# Mutations in a minibinder against a GreA/GreB C-terminal domain protein

The target is a transcription elongation factor GreA/GreB C-terminal domain-containing protein from Rhodobacterales. Its site combines a helical stretch with neighbouring strands and loops, presenting nonpolar side chains among charged ones.

Target sequence: MSNIRRPLETSVDTHGKTTQLPAKVPPFSGAISDQEHQQLQRHLRQCETGRRPSTPLITALLKRKIFGARVLDTVQVCDAVTGGSVVSYTIDGGPERSGLLVHRARPGVGGGVIPVSSVLGATLIGMRAGEEAPLLCEDGTTATLCVSHVSPAA

Starting binder, a helical design of 90 residues: MSLSEEEARRELRRLAREYLRNLDEVFDRVVERYGLEDVKDEITSKREKAFLVVLKLEDYVMERARRNGISRLRREFIRVYSEEIRKFLR

The two are predicted to dock like this:
Amino acid sequence: MSNIRRPLETSVDTHGKTTQLPAKVPPFSGAISDQEHQQLQRHLRQCETGRRPSTPLITALLKRKIFGARVLDTVQVCDAVTGGSVVSYTIDGGPERSGLLVHRARPGVGGGVIPVSSVLGATLIGMRAGEEAPLLCEDGTTATLCVSHVSPAA
Amino acid sequence: MSLSEEEARRELRRLAREYLRNLDEVFDRVVERYGLEDVKDEITSKREKAFLVVLKLEDYVMERARRNGISRLRREFIRVYSEEIRKFLR
């Protein structure tokens, strides 16, 4: 019996409270270290208290990573994107790009820096080489982000 | 997988269209699930709503795929939903 033949059951119902998204939170398909999990929680607290500017979209992305990720030892996630990683990636199969993820970005720093508290940075956290994710682009389209290489944090 | 790849892709596309056709209702469920009530009124763009809905659908699809050993559906799901979102936003 194929489970693909079953309809996607409770996650698509739009009627009242009798219908819910799946009973348990689906796992975010990645893992992060305890230290990174704490850093993301700090970012979220700053957004919620208004201590620094954020967009509502970044809040949603951070909550997905914080509440959905498996929290593992650093050794178990040394190949996953974290603050300090240099990441190579493509968007919709286009030219390869790269950047350094940072928890604190200074104004005026040139290209090659990806703030963790940005749409791209928050999307990248926890991804590994070969993984893909949806990315909201500046032109308003949703693209496929693909990570091609991750250099560990120094 | 026990379904053909074409059948699985067709089913994913049908689901994407259904969610996008009912975008505001599905988005309200996403707000409840992720605790986004404090920023809900600032997420008004069709683009942002569609994107957040796709992230939620990805989580659900991956849970079903993991239970069925069909891990490659994640890649196909992202491509299908990206195509449907582009059509929806035109």

All structures and binding outcomes here come from computation, not measurement. Each variant is made from the best design so far, called the parent, and compared with it. Residues belong to the binder unless marked as the target's.

Variant 1. The predicted outcome of L3P, R33K, F51I and N68S is a large loss of binding. In the parent, F51 in helix 3 lies against target L57, L61, P134, L135, L136 and T142, and R33 meets target V25 and P26. L3 and N68 make no stable contact. The variant cannot be placed reliably. Loss of the aromatic ring is a plausible cause, but the mutations are not separated here.

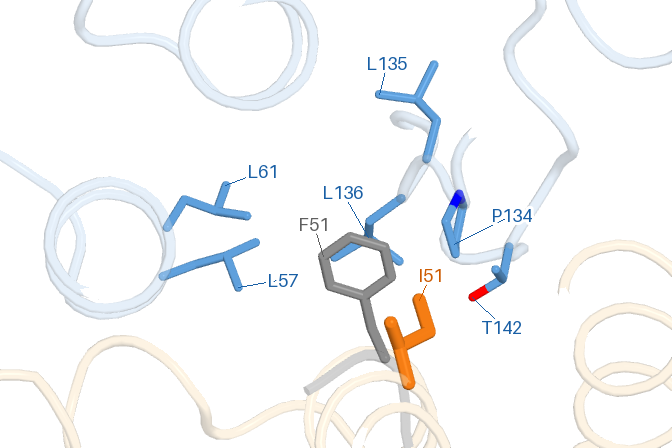
F51I overlaid on the parent's pose, with the old side chain gray, the new one orange, and target L57, L61, P134, L135, L136 and T142 blue. In every panel, a dashed line is a polar contact in that particular model; a bond that most other predictions lack is treated as absent in the text.

Variant 2. When Y60K is introduced, predicted binding is greatly weakened. Y60 in helix 3 rests on target L8, and the lysine variant has no dependable pose. A charged, flexible chain probably replaces the ring poorly, either against that leucine or within the binder's fold.

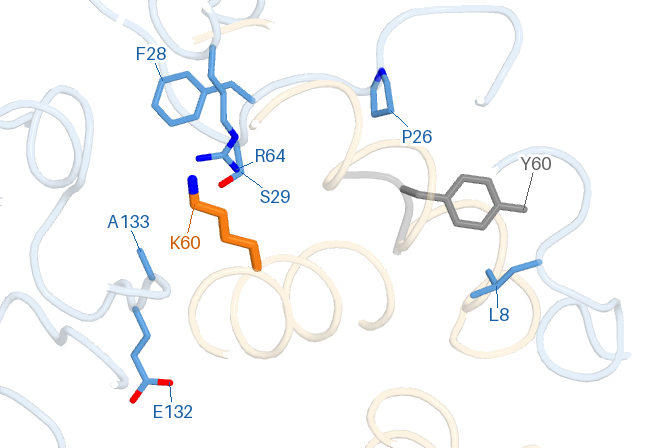
Y60K on the parent's pose, with target residues including L8, P26 and F28.

Variant 3. If Y19K, R47Y, E48I and N68H are made, the binder is expected to bind far worse. In helix 3 of the parent, R47 contacts target G140 and E48 grazes target L57 and L136, while Y19 and N68 have no regular partner. No reliable complex emerges, and no single mutation can be blamed.

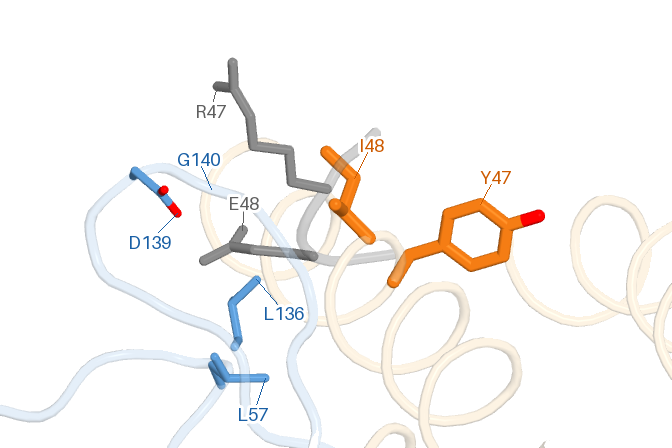
R47Y and E48I on the parent's pose, with target L57, L136, D139 and G140.

Variant 4. Given L55N, the binder is predicted to bind far worse. L55 in helix 3 sits against target R64 and P134, and the variant's placement is uncertain. The shorter, polar asparagine probably suits neither the proline ring nor the aliphatic part of the arginine.

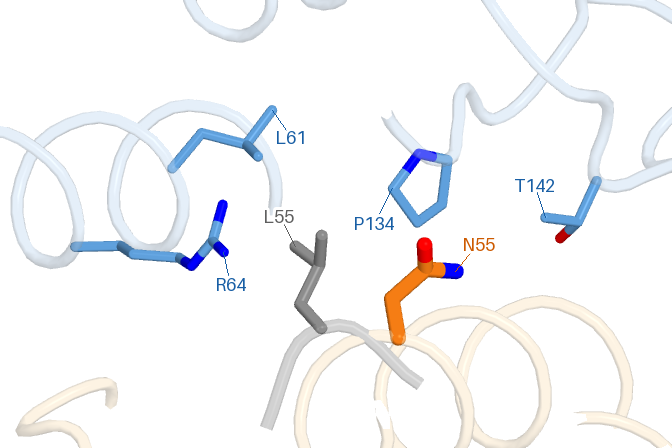
L55N on the parent's pose, with target L61, R64, P134 and T142.

Variant 5. The predicted outcome of V54M is a large improvement, and this variant becomes the parent. V54 in helix 3 touches target P134, whereas M54 has no persistent contact in this model. The binder moves, bringing R47 onto target L136 and R74 onto target F28. The benefit may therefore come indirectly, from how the longer side chain seats the binder.

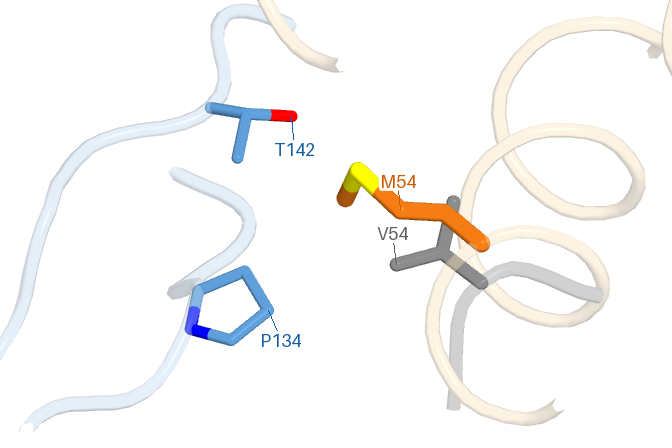
V54M with target P134 and T142.

Variant 6. When Y34F is introduced, modelled binding is weakened. This helix 2 residue lies against target R64 with or without its hydroxyl. The pose changes, but the contacts do not explain the loss.

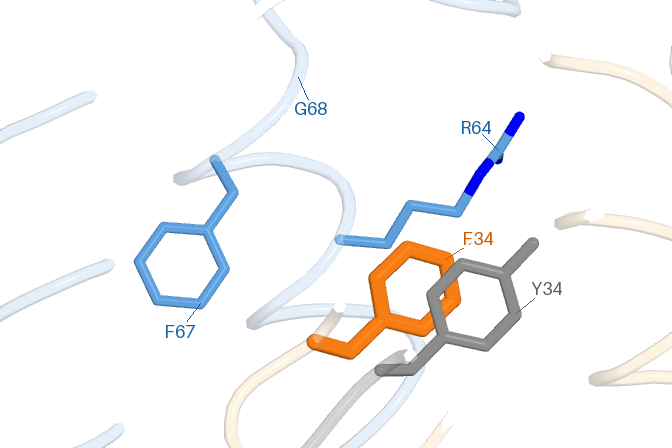
Y34F with target R64, F67 and G68.

Variant 7. If D38N is made, the binder is expected to bind worse. Loop residue D38 forms a salt bridge with target K63, while the neutral asparagine only brushes target E48 and K63. As the binder shifts, L36 loses target K63 and L55 loses target P134. The negative charge appears to help anchor this loop.

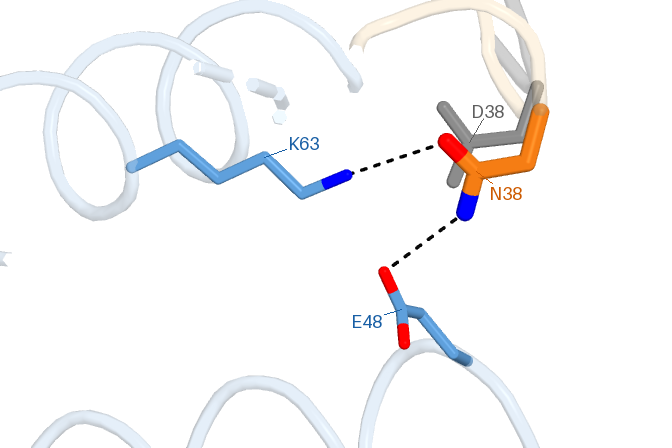
D38N with target E48 and K63.

Variant 8. Given R67G, the binder is predicted to bind better, and the mutation joins V54M in the parent. Neither residue at this loop position holds a target contact. The pose adjusts and R74 leaves target F28, so the contacts offer no explanation. Glycine may let the loop turn more easily.

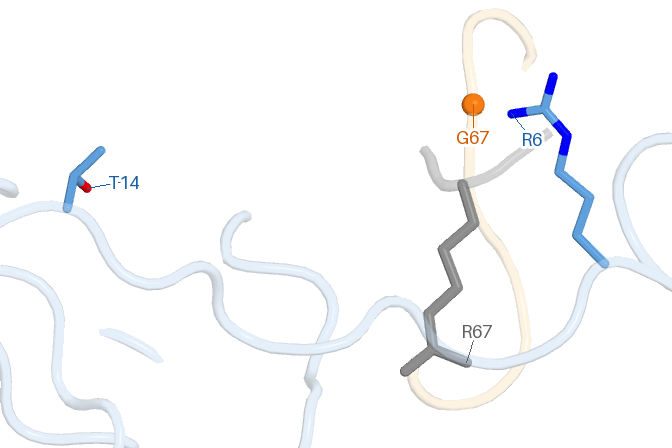
R67G with target R6 and T14.

Variant 9. The computed outcome of Y34F in this new parent is a large loss. F34 keeps the tyrosine's contact with target R64 and adds target F67, but the binder moves and R75 loses its salt bridge to target E132. The added aromatic contact apparently fails to compensate for changes elsewhere.

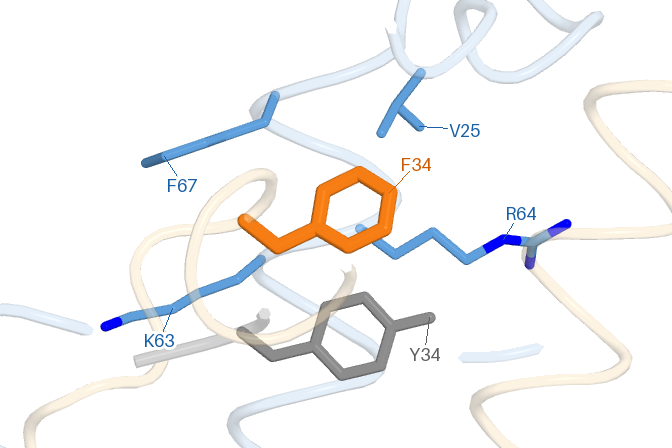
Y34F with target V25, K63, R64 and F67.

Variant 10. When L36I is introduced, predicted binding is weakened. Both side chains at this loop position contact target A60 and K63, although the pose moves. The unchanged partners leave the cause open, but branching closer to the backbone may fit the loop less well.

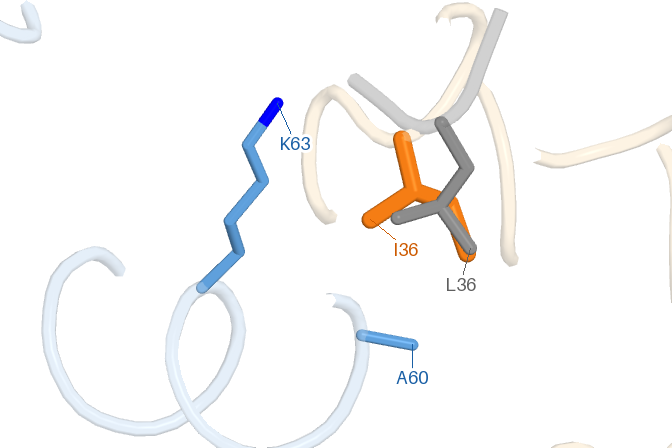
L36I with target A60 and K63.

Variant 11. If E42S, R64I, S71G and R75Y are made, the binder is expected to bind far worse. Position 42 stays on target P56 in an altered pose. The faint contacts of binder R64 with target I4, and of S71 with target G130 and E132, disappear. Y75 in helix 4 still touches target E132 but cannot form the arginine's salt bridge. That lost charge pair may contribute, though it is not tested alone.

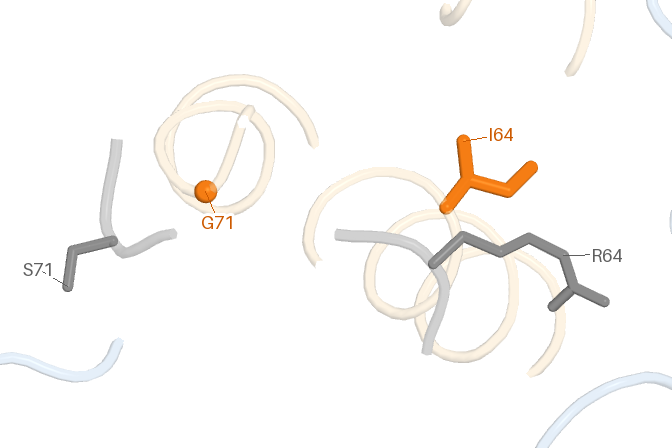
R64I and S71G, with the parent overlaid on the variant's pose.

Variant 12. Given Y34F, V39I, Y81F and I85M, the binder is predicted to bind better, and all four pass into the parent. In a shifted pose, loop residue I39 keeps the valine's contacts with target P56 and T59 and also reaches target A60. In helix 4, M85 grazes target G140 and T142, where I85 has no stable contact, and position 81 still has no partner. F34 remains on target R64. Because Y34F alone is unfavorable in both earlier tests, the other mutations probably offset it or change its effect. Fuller nonpolar packing at position 39 is one untested explanation.

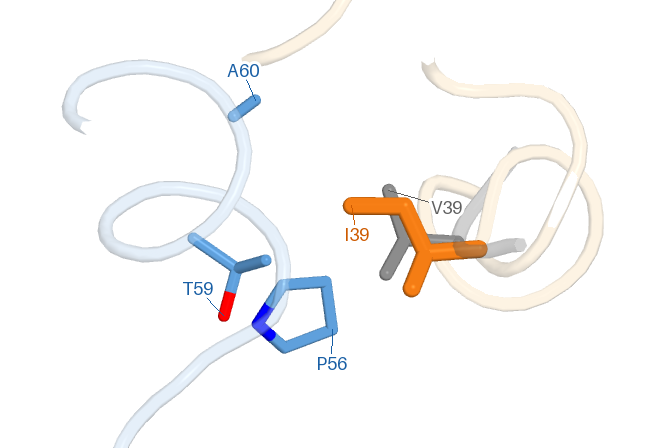
V39I with target P56, T59 and A60, the parent overlaid on the variant's pose.

Variant 13. The predicted outcome of G69E is essentially no change, and the parent is retained. The pose moves, but neither glycine nor glutamate in this loop engages the target steadily, which may be why the added charge is tolerated.

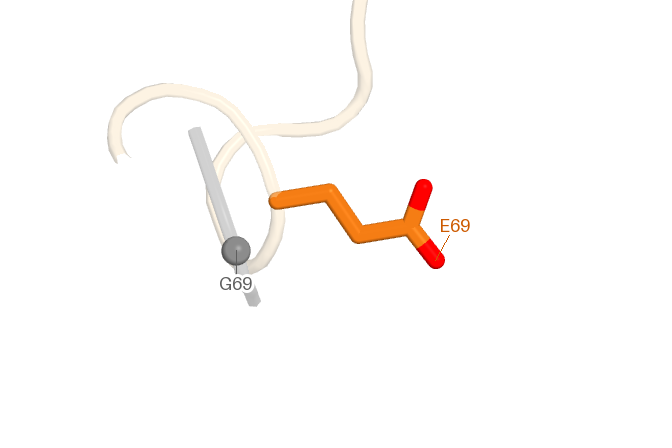
G69E, with no target residue near enough to draw.

Variant 14. When F51I is introduced alone, modelled binding is greatly weakened. The parent's F51 lies against target P134, L135, L136 and T142, and the variant has no trustworthy pose. Isoleucine is nonpolar too, so the ring's size and flat shape probably matter. This mutation might also have sufficed for the loss in variant 1.

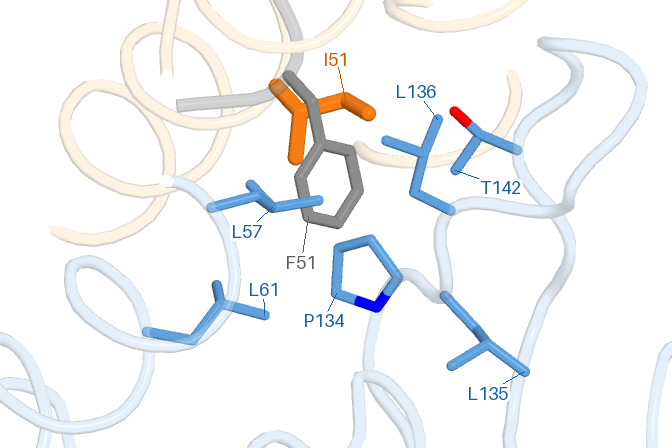
F51I on the parent's pose, with target L57, L61, P134, L135, L136 and T142.

Variant 15. If F51Q is made, the binder is expected to bind far worse. Again no reliable placement is found. Glutamine offers some reach, but its polar amide is probably a poor match for the largely nonpolar patch that the ring covers.

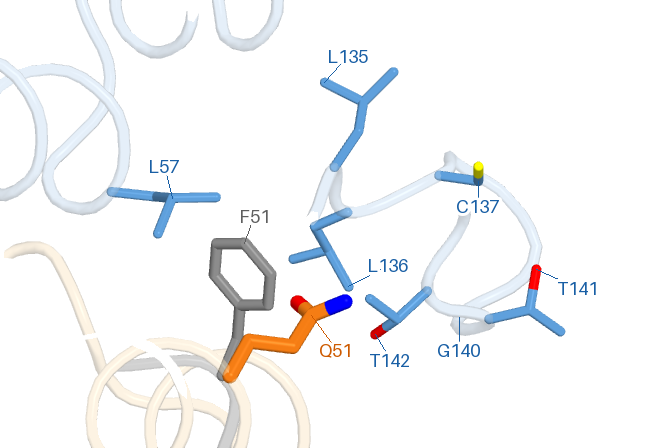
F51Q on the parent's pose, with target residues including L57, L135, L136 and T142.

Variant 16. Given R47M, the binder is predicted to bind far worse. R47 rests on target L136 and G140, whereas M47 meets target F67 in a changed pose. I39 loses target A60, I43 loses target P56, and M54 loses the contact it has with target P134 in this parent. Arginine's long chain and charged tip may help set the binder's orientation, although it shows no salt bridge.

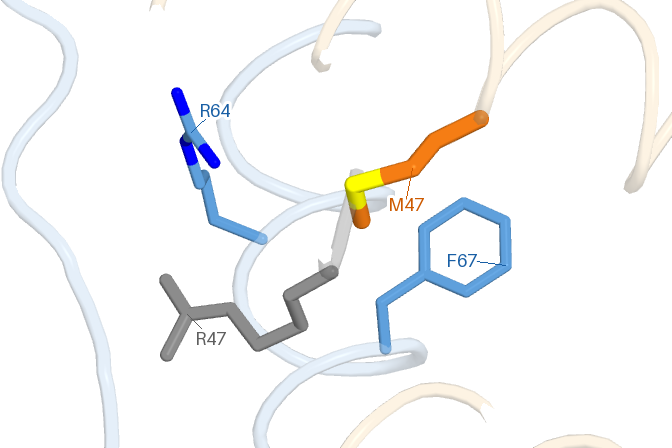
R47M with target R64 and F67, the parent overlaid on the variant's pose.

Variant 17. The computed outcome of F51V is a large loss. The variant cannot be positioned with confidence. Valine is smaller still than isoleucine and probably cannot cover target P134, L135, L136 and T142 as phenylalanine does.

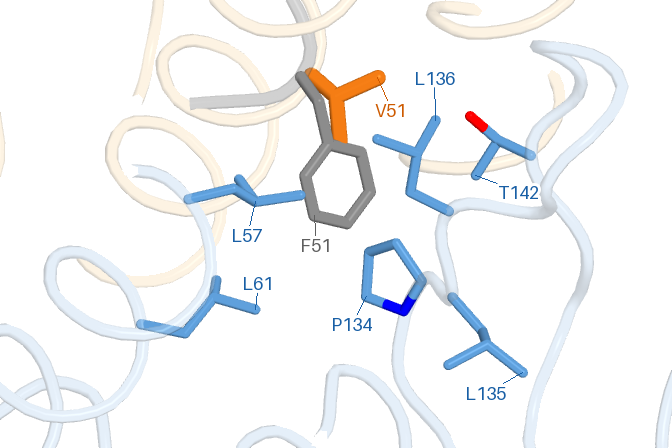
F51V on the parent's pose, with target L57, L61, P134, L135, L136 and T142.

The best design is variant 12, which carries Y34F, V39I, V54M, R67G, Y81F and I85M. It is predicted to bind far better than the starting binder, and its interface is modelled with confidence.

Final sequence: MSLSEEEARRELRRLAREYLRNLDEVFDRVVERFGLEDIKDEITSKREKAFLVMLKLEDYVMERARGNGISRLRREFIRVFSEEMRKFLR

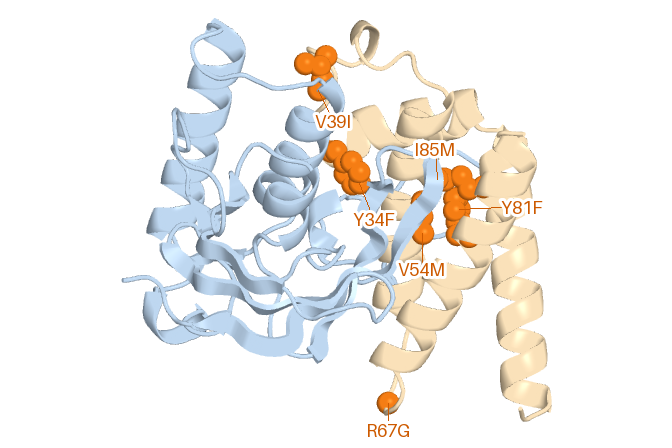
The final complex, with the target pale blue, the binder pale orange, and side chains that differ from the start as orange spheres.

Against this target, the predictions favor a nonpolar centre on helix 3. It consists of phenylalanine at 51 over target P134, L135, L136 and T142, leucine at 55 against target R64 and P134, and methionine at 54, which meets target P134 and T142 in the final model. They also favor arginine at 47 and tyrosine at 60. In the preceding loop, the aliphatic L36, I39 and I43 together cover target P56, T59, A60 and K63.

Complementary charges surround this centre. D38 pairs with target K63, E58 and D59 with target R64, and R75 with target E132, although only D38 is tested alone. The predictions disfavor smaller aliphatic or polar replacements at 51, asparagine at 55 or 38, lysine at 60, methionine at 47, isoleucine at 36, and Y34F without accompanying changes.